User: The target is a heme-binding protein from Streptomyces.

Target sequence: MTTVEQLGATVTETRTITLAGAQQGITAALRKAEELGARVAIVVLDAGGHVQALARMDGAPAVATSVAQNKASTALVVRTPTNEFAEAIKQDAVLVSSLASQPGMALFSGGLPLVSDGTPVGSIGVSGGMGDEDLNVAQAGAAAIV

Starting minibinder sequence: SSEEYLLNLPGVDPAYMKFFLKQAAKLYADFLEIVEEKKEENGGEISDEDYQAEYDALLALINSLFMEYFGYDAEEYYDAIIEAAEDMVQ

Structure prediction before any mutation:
Amino acid sequence: MTTVEQLGATVTETRTITLAGAQQGITAALRKAEELGARVAIVVLDAGGHVQALARMDGAPAVATSVAQNKASTALVVRTPTNEFAEAIKQDAVLVSSLASQPGMALFSGGLPLVSDGTPVGSIGVSGGMGDEDLNVAQAGAAAIV
Amino acid sequence: SSEEYLLNLPGVDPAYMKFFLKQAAKLYADFLEIVEEKKEENGGEISDEDYQAEYDALLALINSLFMEYFGYDAEEYYDAIIEAAEDMVQ
């Protein structure tokens, strides 16, 4: 933006992941889930919070898709891995209570922002695994995108 | 025991329930730690209002986690979940 005006430009450019990028991330995440023996759902959101790509493994828990999307949405909004955000706010009971009750929020491991050159370009969310599986799968997917 | 009751709920995968209860125990332990920290900040006491706010946050987290694993509201099972979590912490 080299030609701006008045209070500032009225529009700007936003970088976001592509479908090809999202599919590459899902492929890597699926490989990791198979390696771990986990059955998960994986959701990749674009920078605007819209589903760019989604995969649900055969045998993943019924709720895994909606929870994975909530993890991705949360990570995008807070610009932080969902487990790290939950740890950061745990001392604020009112905030925890409010956010944990909010539709579309997930305060548990498995959501990651996708950051390119310091800017969020989307997010990935994974649900259906146990222990660190959701996070490990999400990290493998993210590494293939950014 | 409350753990045995929960593990035998119809339609519940016991492996997911065991993992859920381990996570609920961690949430309960955090709740206890936060309450103790607030007491230390206030001369060994915590107001009923502050305690209730922390307990409400604990229940909200438990419900959110339960919905993640099982897809329905935990409210009917709060007493059993808290008792099982408390037993695991102590």

All structures and changes in binding discussed here are computational predictions, not measurements.

The first trial is E68D, in the binder's third helix. How does it fare?

Model: It ranks far lower than the starting design, which remains the reference. Binder Glu68 lies against target Val67 and forms a salt bridge with target Lys71, despite the nearby negative charge of target Asp134. With aspartate, no reliable binding arrangement emerges. The charge is unchanged but the side chain is one carbon shorter, so reach probably matters.

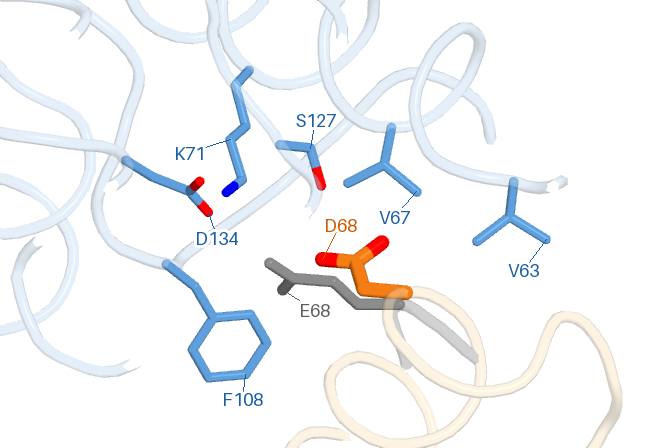
E68D on the reference pose near target Val67, Lys71 and Asp134, with the old side chain gray, the new one orange and target residues blue. Only one of the repeated predictions is pictured each time, with dashes for its possible hydrogen bonds; a bond that most other predictions lack is treated as absent in the text.

User: What about L65F, a turn earlier in that helix?

Model: This is much inferior by the score. Binder Leu65 rests against target Phe108. Phenylalanine keeps that contact and also reaches target Val67 and Lys71, but the binder adopts a different pose. Extra contacts need not help when the whole interface rearranges.

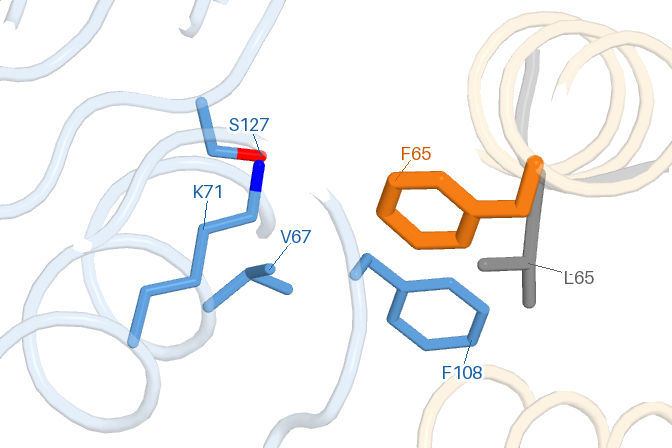
L65F with target Val67, Lys71 and Phe108.

User: What does A15K do in the second helix?

Model: It ranks higher and becomes the reference. Binder Ala15 only grazes target Met130, whereas lysine settles against it. No salt bridge appears, so the benefit may come from lysine's long, flexible hydrocarbon stem meeting the methionine.

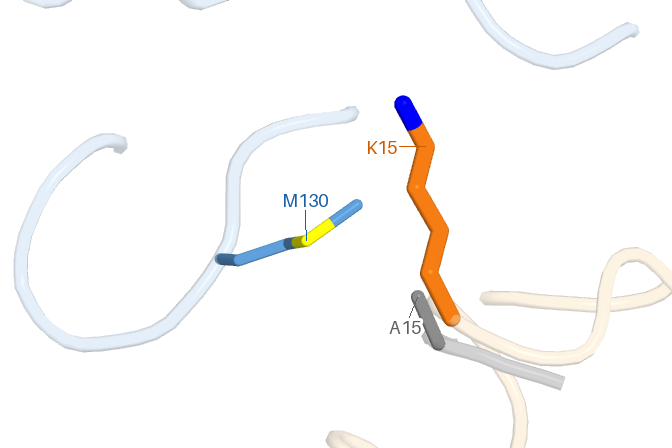
A15K beside target Met130.

User: With Lys15 in place, how does G71I compare?

Model: It ranks lower. In this binder loop, glycine and isoleucine alike only brush target Val63, although binder Tyr69 gains a hydrogen bond to the backbone of target Gly129. The contacts don't explain the decline; the loop may need glycine's conformational freedom.

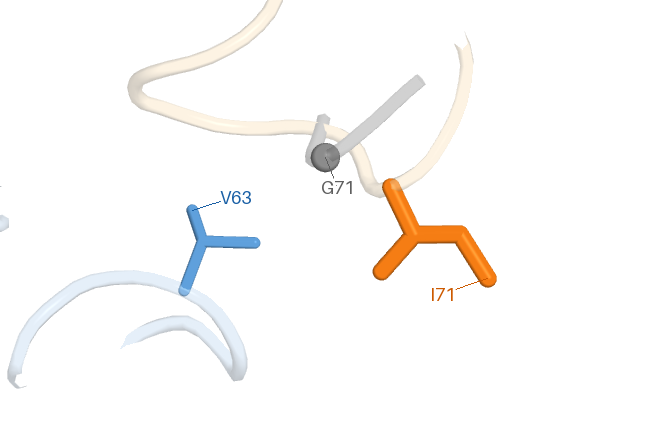
G71I near target Val63.

User: And D79E, in the fourth helix?

Model: The ranking is essentially unchanged, so the reference keeps Asp79. Neither acid makes a lasting contact with the target, which probably leaves the extra carbon little to affect.

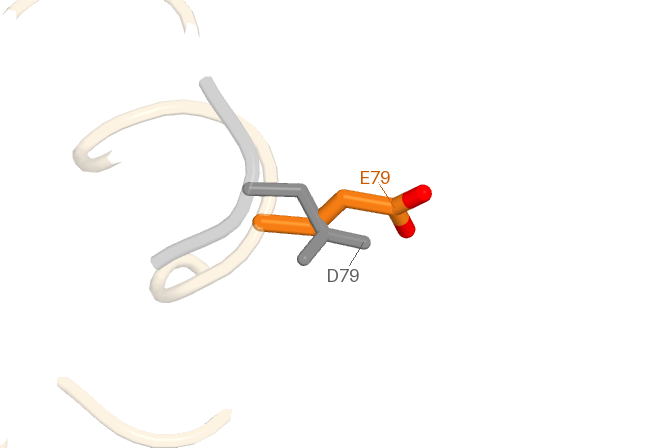
D79E, with no target residue close enough to draw.

User: What happens to L65F now that the binder carries Lys15?

Model: It ranks about level with the reference, and Leu65 stays. Phenylalanine meets target Phe108 just as leucine does, and binder Tyr69 gains the hydrogen bond to target Gly129. The earlier rearrangement does not recur, so the effect of this ring seems to depend on the rest of the binder.

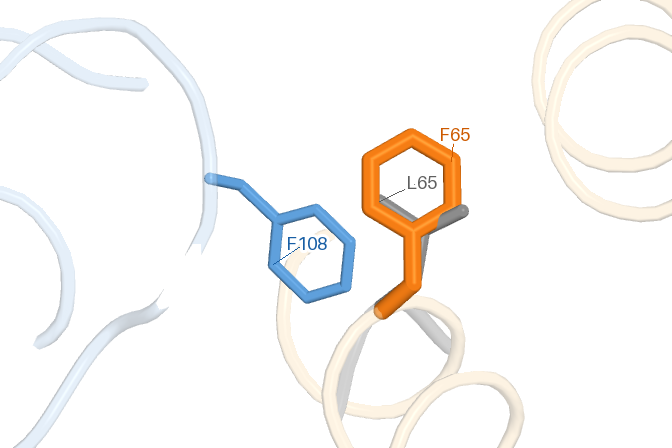
L65F beside target Phe108.

User: How does Y16D do in the second helix?

Model: By the score, it is inferior. Binder Tyr16 lies against target Pro61 and Met130 and hydrogen-bonds to the backbone of target Gly128. Aspartate only skims target Pro61 and Ala62. It probably lacks both the broad surface and the length that let tyrosine combine packing with a hydrogen bond.

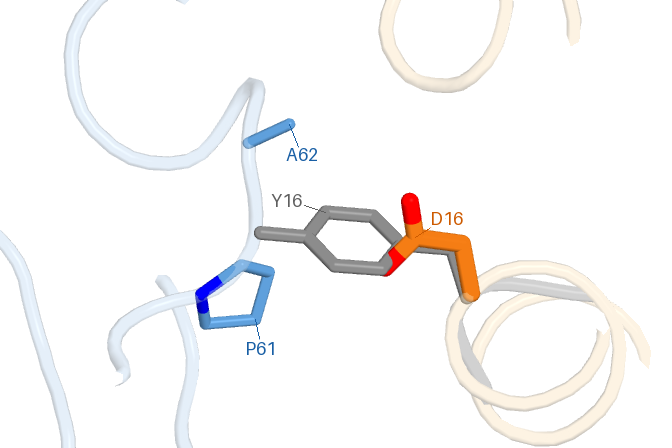
Y16D near target Pro61 and Ala62.

User: What comes of L61I in the third helix?

Model: The design ranks lower. Binder Leu61 sits on a hydrophobic patch formed by target Val96, Leu107 and Phe108. Isoleucine keeps these contacts and adds target Ala100, so the contacts alone don't account for the result. Branching closer to the backbone may suit the patch or the helix less well.

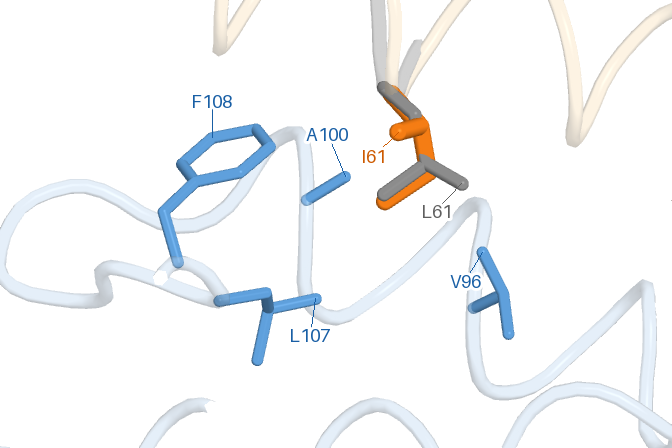
L61I among target Val96, Ala100, Leu107 and Phe108.

User: And A57E, a turn before it?

Model: That ranks far lower. Binder Ala57 nestles against target Ala93 and Val96, and its backbone hydrogen-bonds to target Ser97. Glutamate keeps the packing but loses that bond, and binder Leu61 loses target Leu107, although binder Tyr69 again bonds to target Gly129. A long, charged side chain probably fits poorly where the helices approach so closely.

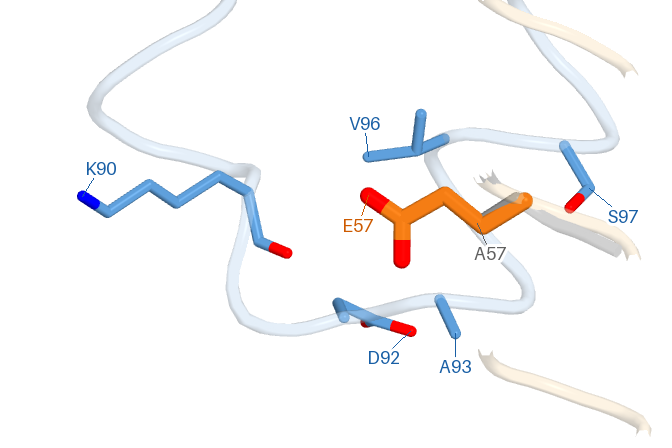
A57E with target Ala93, Val96 and Ser97.

User: What is the effect of F19S in the second helix?

Model: It is superior by the score, and the reference now carries both Lys15 and Ser19. Binder Phe19 leans on target Met130. Serine preserves that contact and adds a hydrogen bond to the backbone of target Gly131. A small polar residue appears to suit this target loop, whose backbone offers bonding partners that a phenyl ring cannot use in the same way.

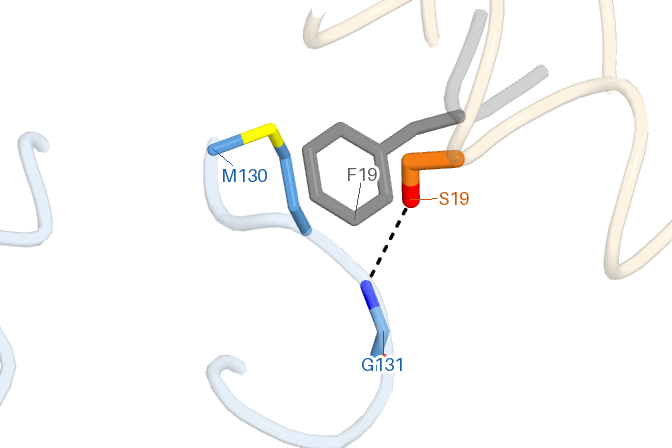
F19S beside target Met130 and Gly131.

User: How does D56Y, in the third helix, compare with that?

Model: The two rank about equally, so Asp56 stays. Aspartate and tyrosine both make only glancing contact with target Ser97. Elsewhere, binder Tyr16 picks up contact with target Pro61, without evident benefit.

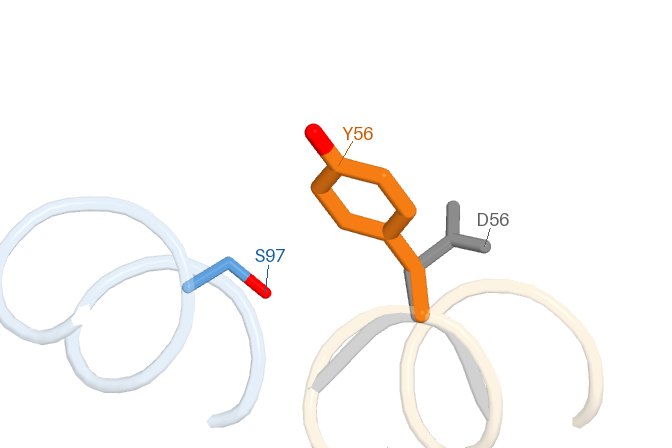
D56Y near target Ser97.

User: What about D56E?

Model: It ties, roughly, and is not kept. Glutamate also just grazes target Ser97, and binder Tyr16 again meets target Pro61. Position 56 seems to lie at the rim of the interface, where added length finds little to grip.

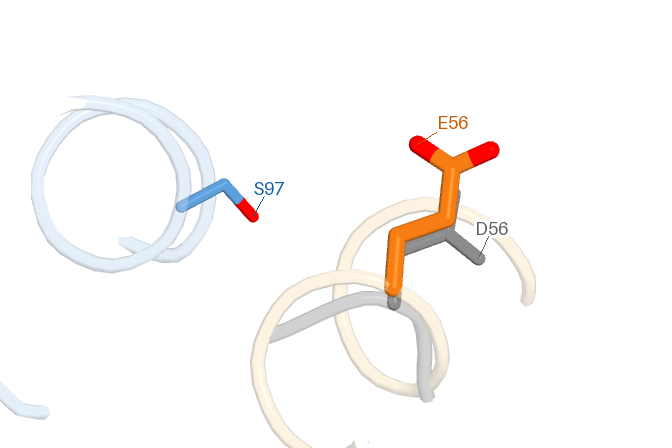
D56E near target Ser97.

User: Where does K15I land?

Model: Far lower in the ranking. In the current reference, binder Lys15 contacts target Met130 only lightly. Isoleucine presses against it more fully, but the binder moves, and its Ser19 loses the hydrogen bond to target Gly131. Contact with the methionine is evidently not enough: a stiff, branched side chain may disturb how the helix meets the loop.

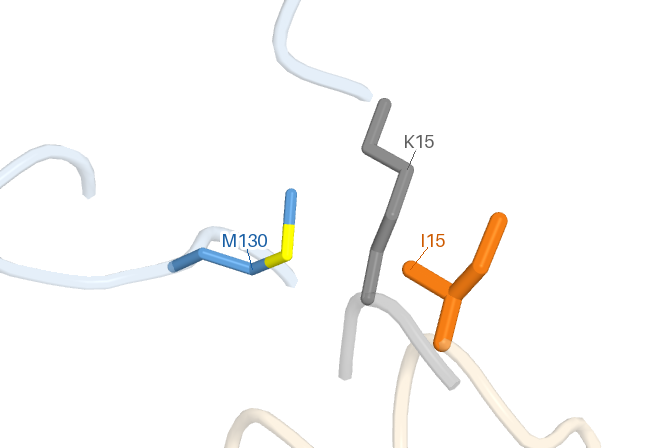
K15I beside target Met130.

User: And L27I, further along the second helix?

Model: It ranks much like the reference, which keeps Leu27. Both side chains touch target Phe108. Binder Ser64 and Glu68 gain contact with that ring while binder Leu61 loses it, so the packing seems to be redistributed with no net gain.

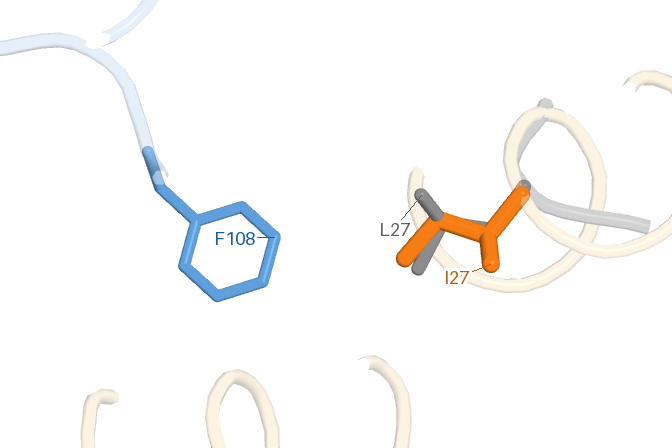
L27I beside target Phe108.

User: What does D56N do?

Model: The ranking holds steady, and Asp56 remains. Asparagine skims target Ser97 as aspartate does. Since removing the charge makes no appreciable difference, this binder position probably contributes little to predicted binding.

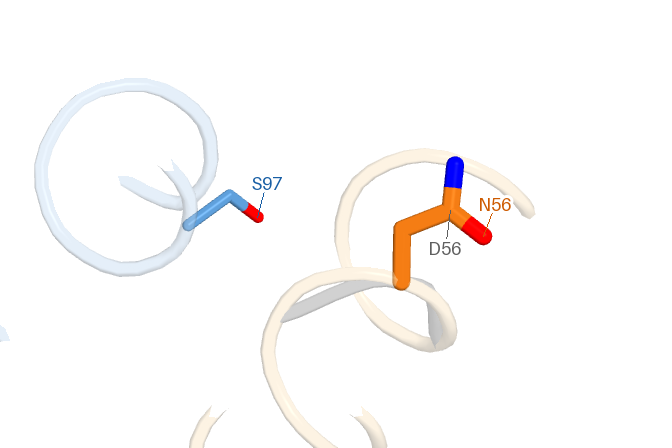
D56N near target Ser97.

User: How does L61I fare with Ser19 present?

Model: It is again inferior by the score. Binder Leu61 here contacts target Val96 and Phe108, and isoleucine trades Val96 for target Leu107. Binder Leu27 loses target Phe108, while binder Ser64 gains it and binder Tyr16 reaches target Pro61. The details differ from before, but both trials suggest that leucine's shape fits better.

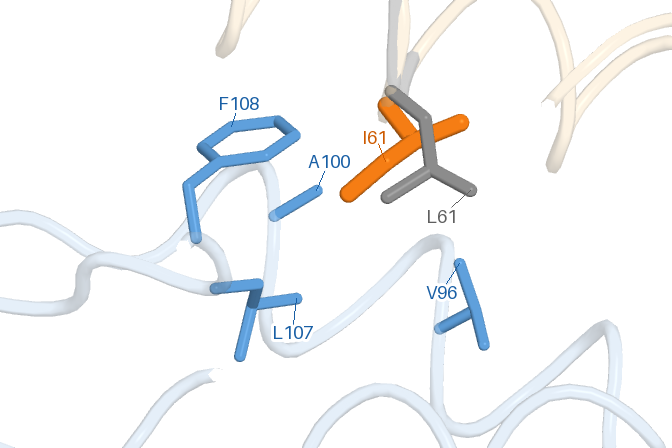
L61I with target Val96, Ala100, Leu107 and Phe108.

User: And Y16D on this reference?

Model: It ranks far lower. Binder Tyr16's hydrogen bond to target Gly128 disappears, and its packing against target Met130 fades to a slight touch. Binder Ser19 also loses its bond to target Gly131, and binder Leu61 parts from target Phe108. The tyrosine seems to help hold other parts of the interface in place.

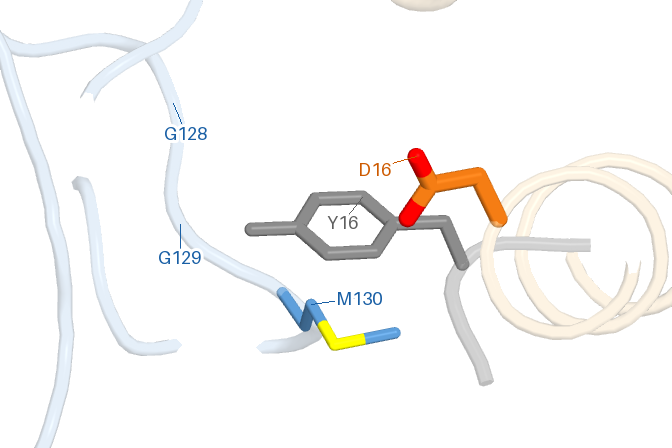
Y16D beside target Gly128, Gly129 and Met130.

User: What about K15R?

Model: It is on a par with the reference, so Lys15 stays. Arginine brushes target Met130 much as lysine does, and binder Tyr16 gains contact with target Pro61. Both residues are long, flexible and positively charged, unlike alanine or isoleucine, though these trials cannot separate shape from charge.

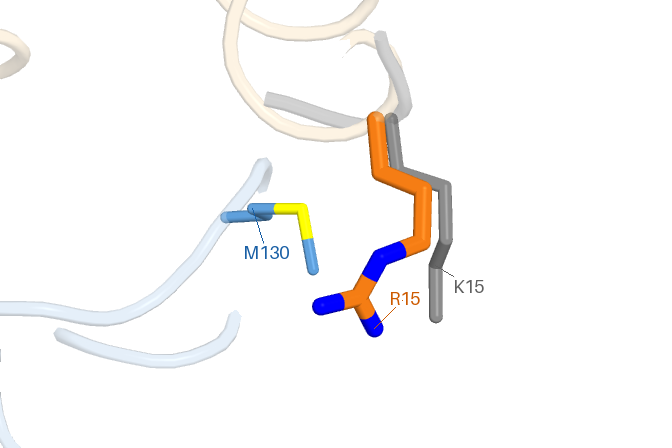
K15R beside target Met130.

User: How does E68D do alongside Lys15 and Ser19?

Model: By the score, it is far inferior. Binder Glu68's contact with target Val67 and salt bridge to target Lys71 are lost. The binder sits in another orientation, with Asp68 against target Phe108 and Ser109, hydrogen-bonded to the serine's backbone and side chain. These bonds don't compensate, which again suggests that glutamate's reach helps anchor the pose.

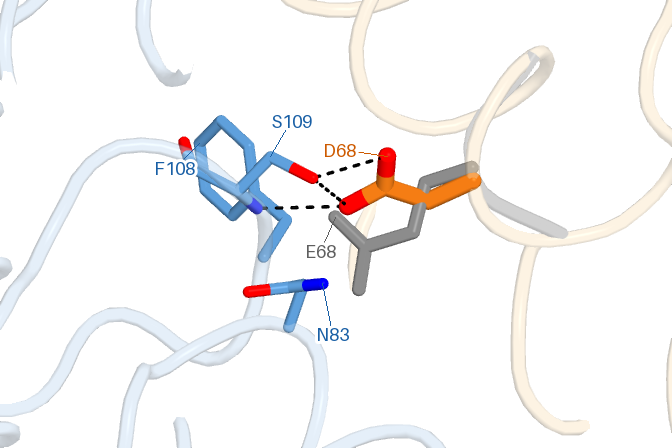
E68D with target Asn83, Phe108 and Ser109.

User: Which design is best overall, and what does this target want from a binder?

Model: The best is the reference carrying A15K and F19S. It ranks far higher than the starting design, and its interface is predicted with confidence.

Final sequence: SSEEYLLNLPGVDPKYMKSFLKQAAKLYADFLEIVEEKKEENGGEISDEDYQAEYDALLALINSLFMEYFGYDAEEYYDAIIEAAEDMVQ

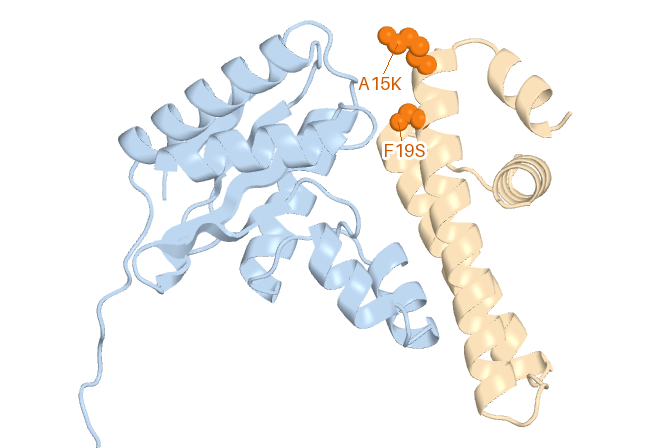
The final complex, with the target pale blue, the binder pale orange and the side chains that differ from the start as orange spheres.

At the target loop from Gly128 to Gly131, the predictions favor hydrogen bonds to the backbone combined with packing against Met130. Binder Tyr16 and Ser19 supply both, and neighboring position 15 does best with lysine or arginine.

On the target's hydrophobic surface, they favor a small residue, alanine, at binder position 57 against target Ala93 and Val96, and leucine at 61 against target Val96 and Phe108. Binder Leu27 and Leu65 also cover Phe108. Isoleucine is tolerated at 27, while phenylalanine at 65 is tolerated only in the trial with Lys15 present. Binder position 68 needs glutamate to reach target Lys71.

Binder Asp30 and Ile34 also meet target Lys90, and binder Glu37 hydrogen-bonds to target Gln91, but no trial tests their importance. Binder positions 56 and 79 accept the substitutions tried.

The predictions argue against aspartate at binder positions 16 and 68, glutamate at 57, and isoleucine at 15, 61 and 71. Overall, they favor side chains that fit closely while preserving the pose and its anchoring hydrogen bonds and salt bridge.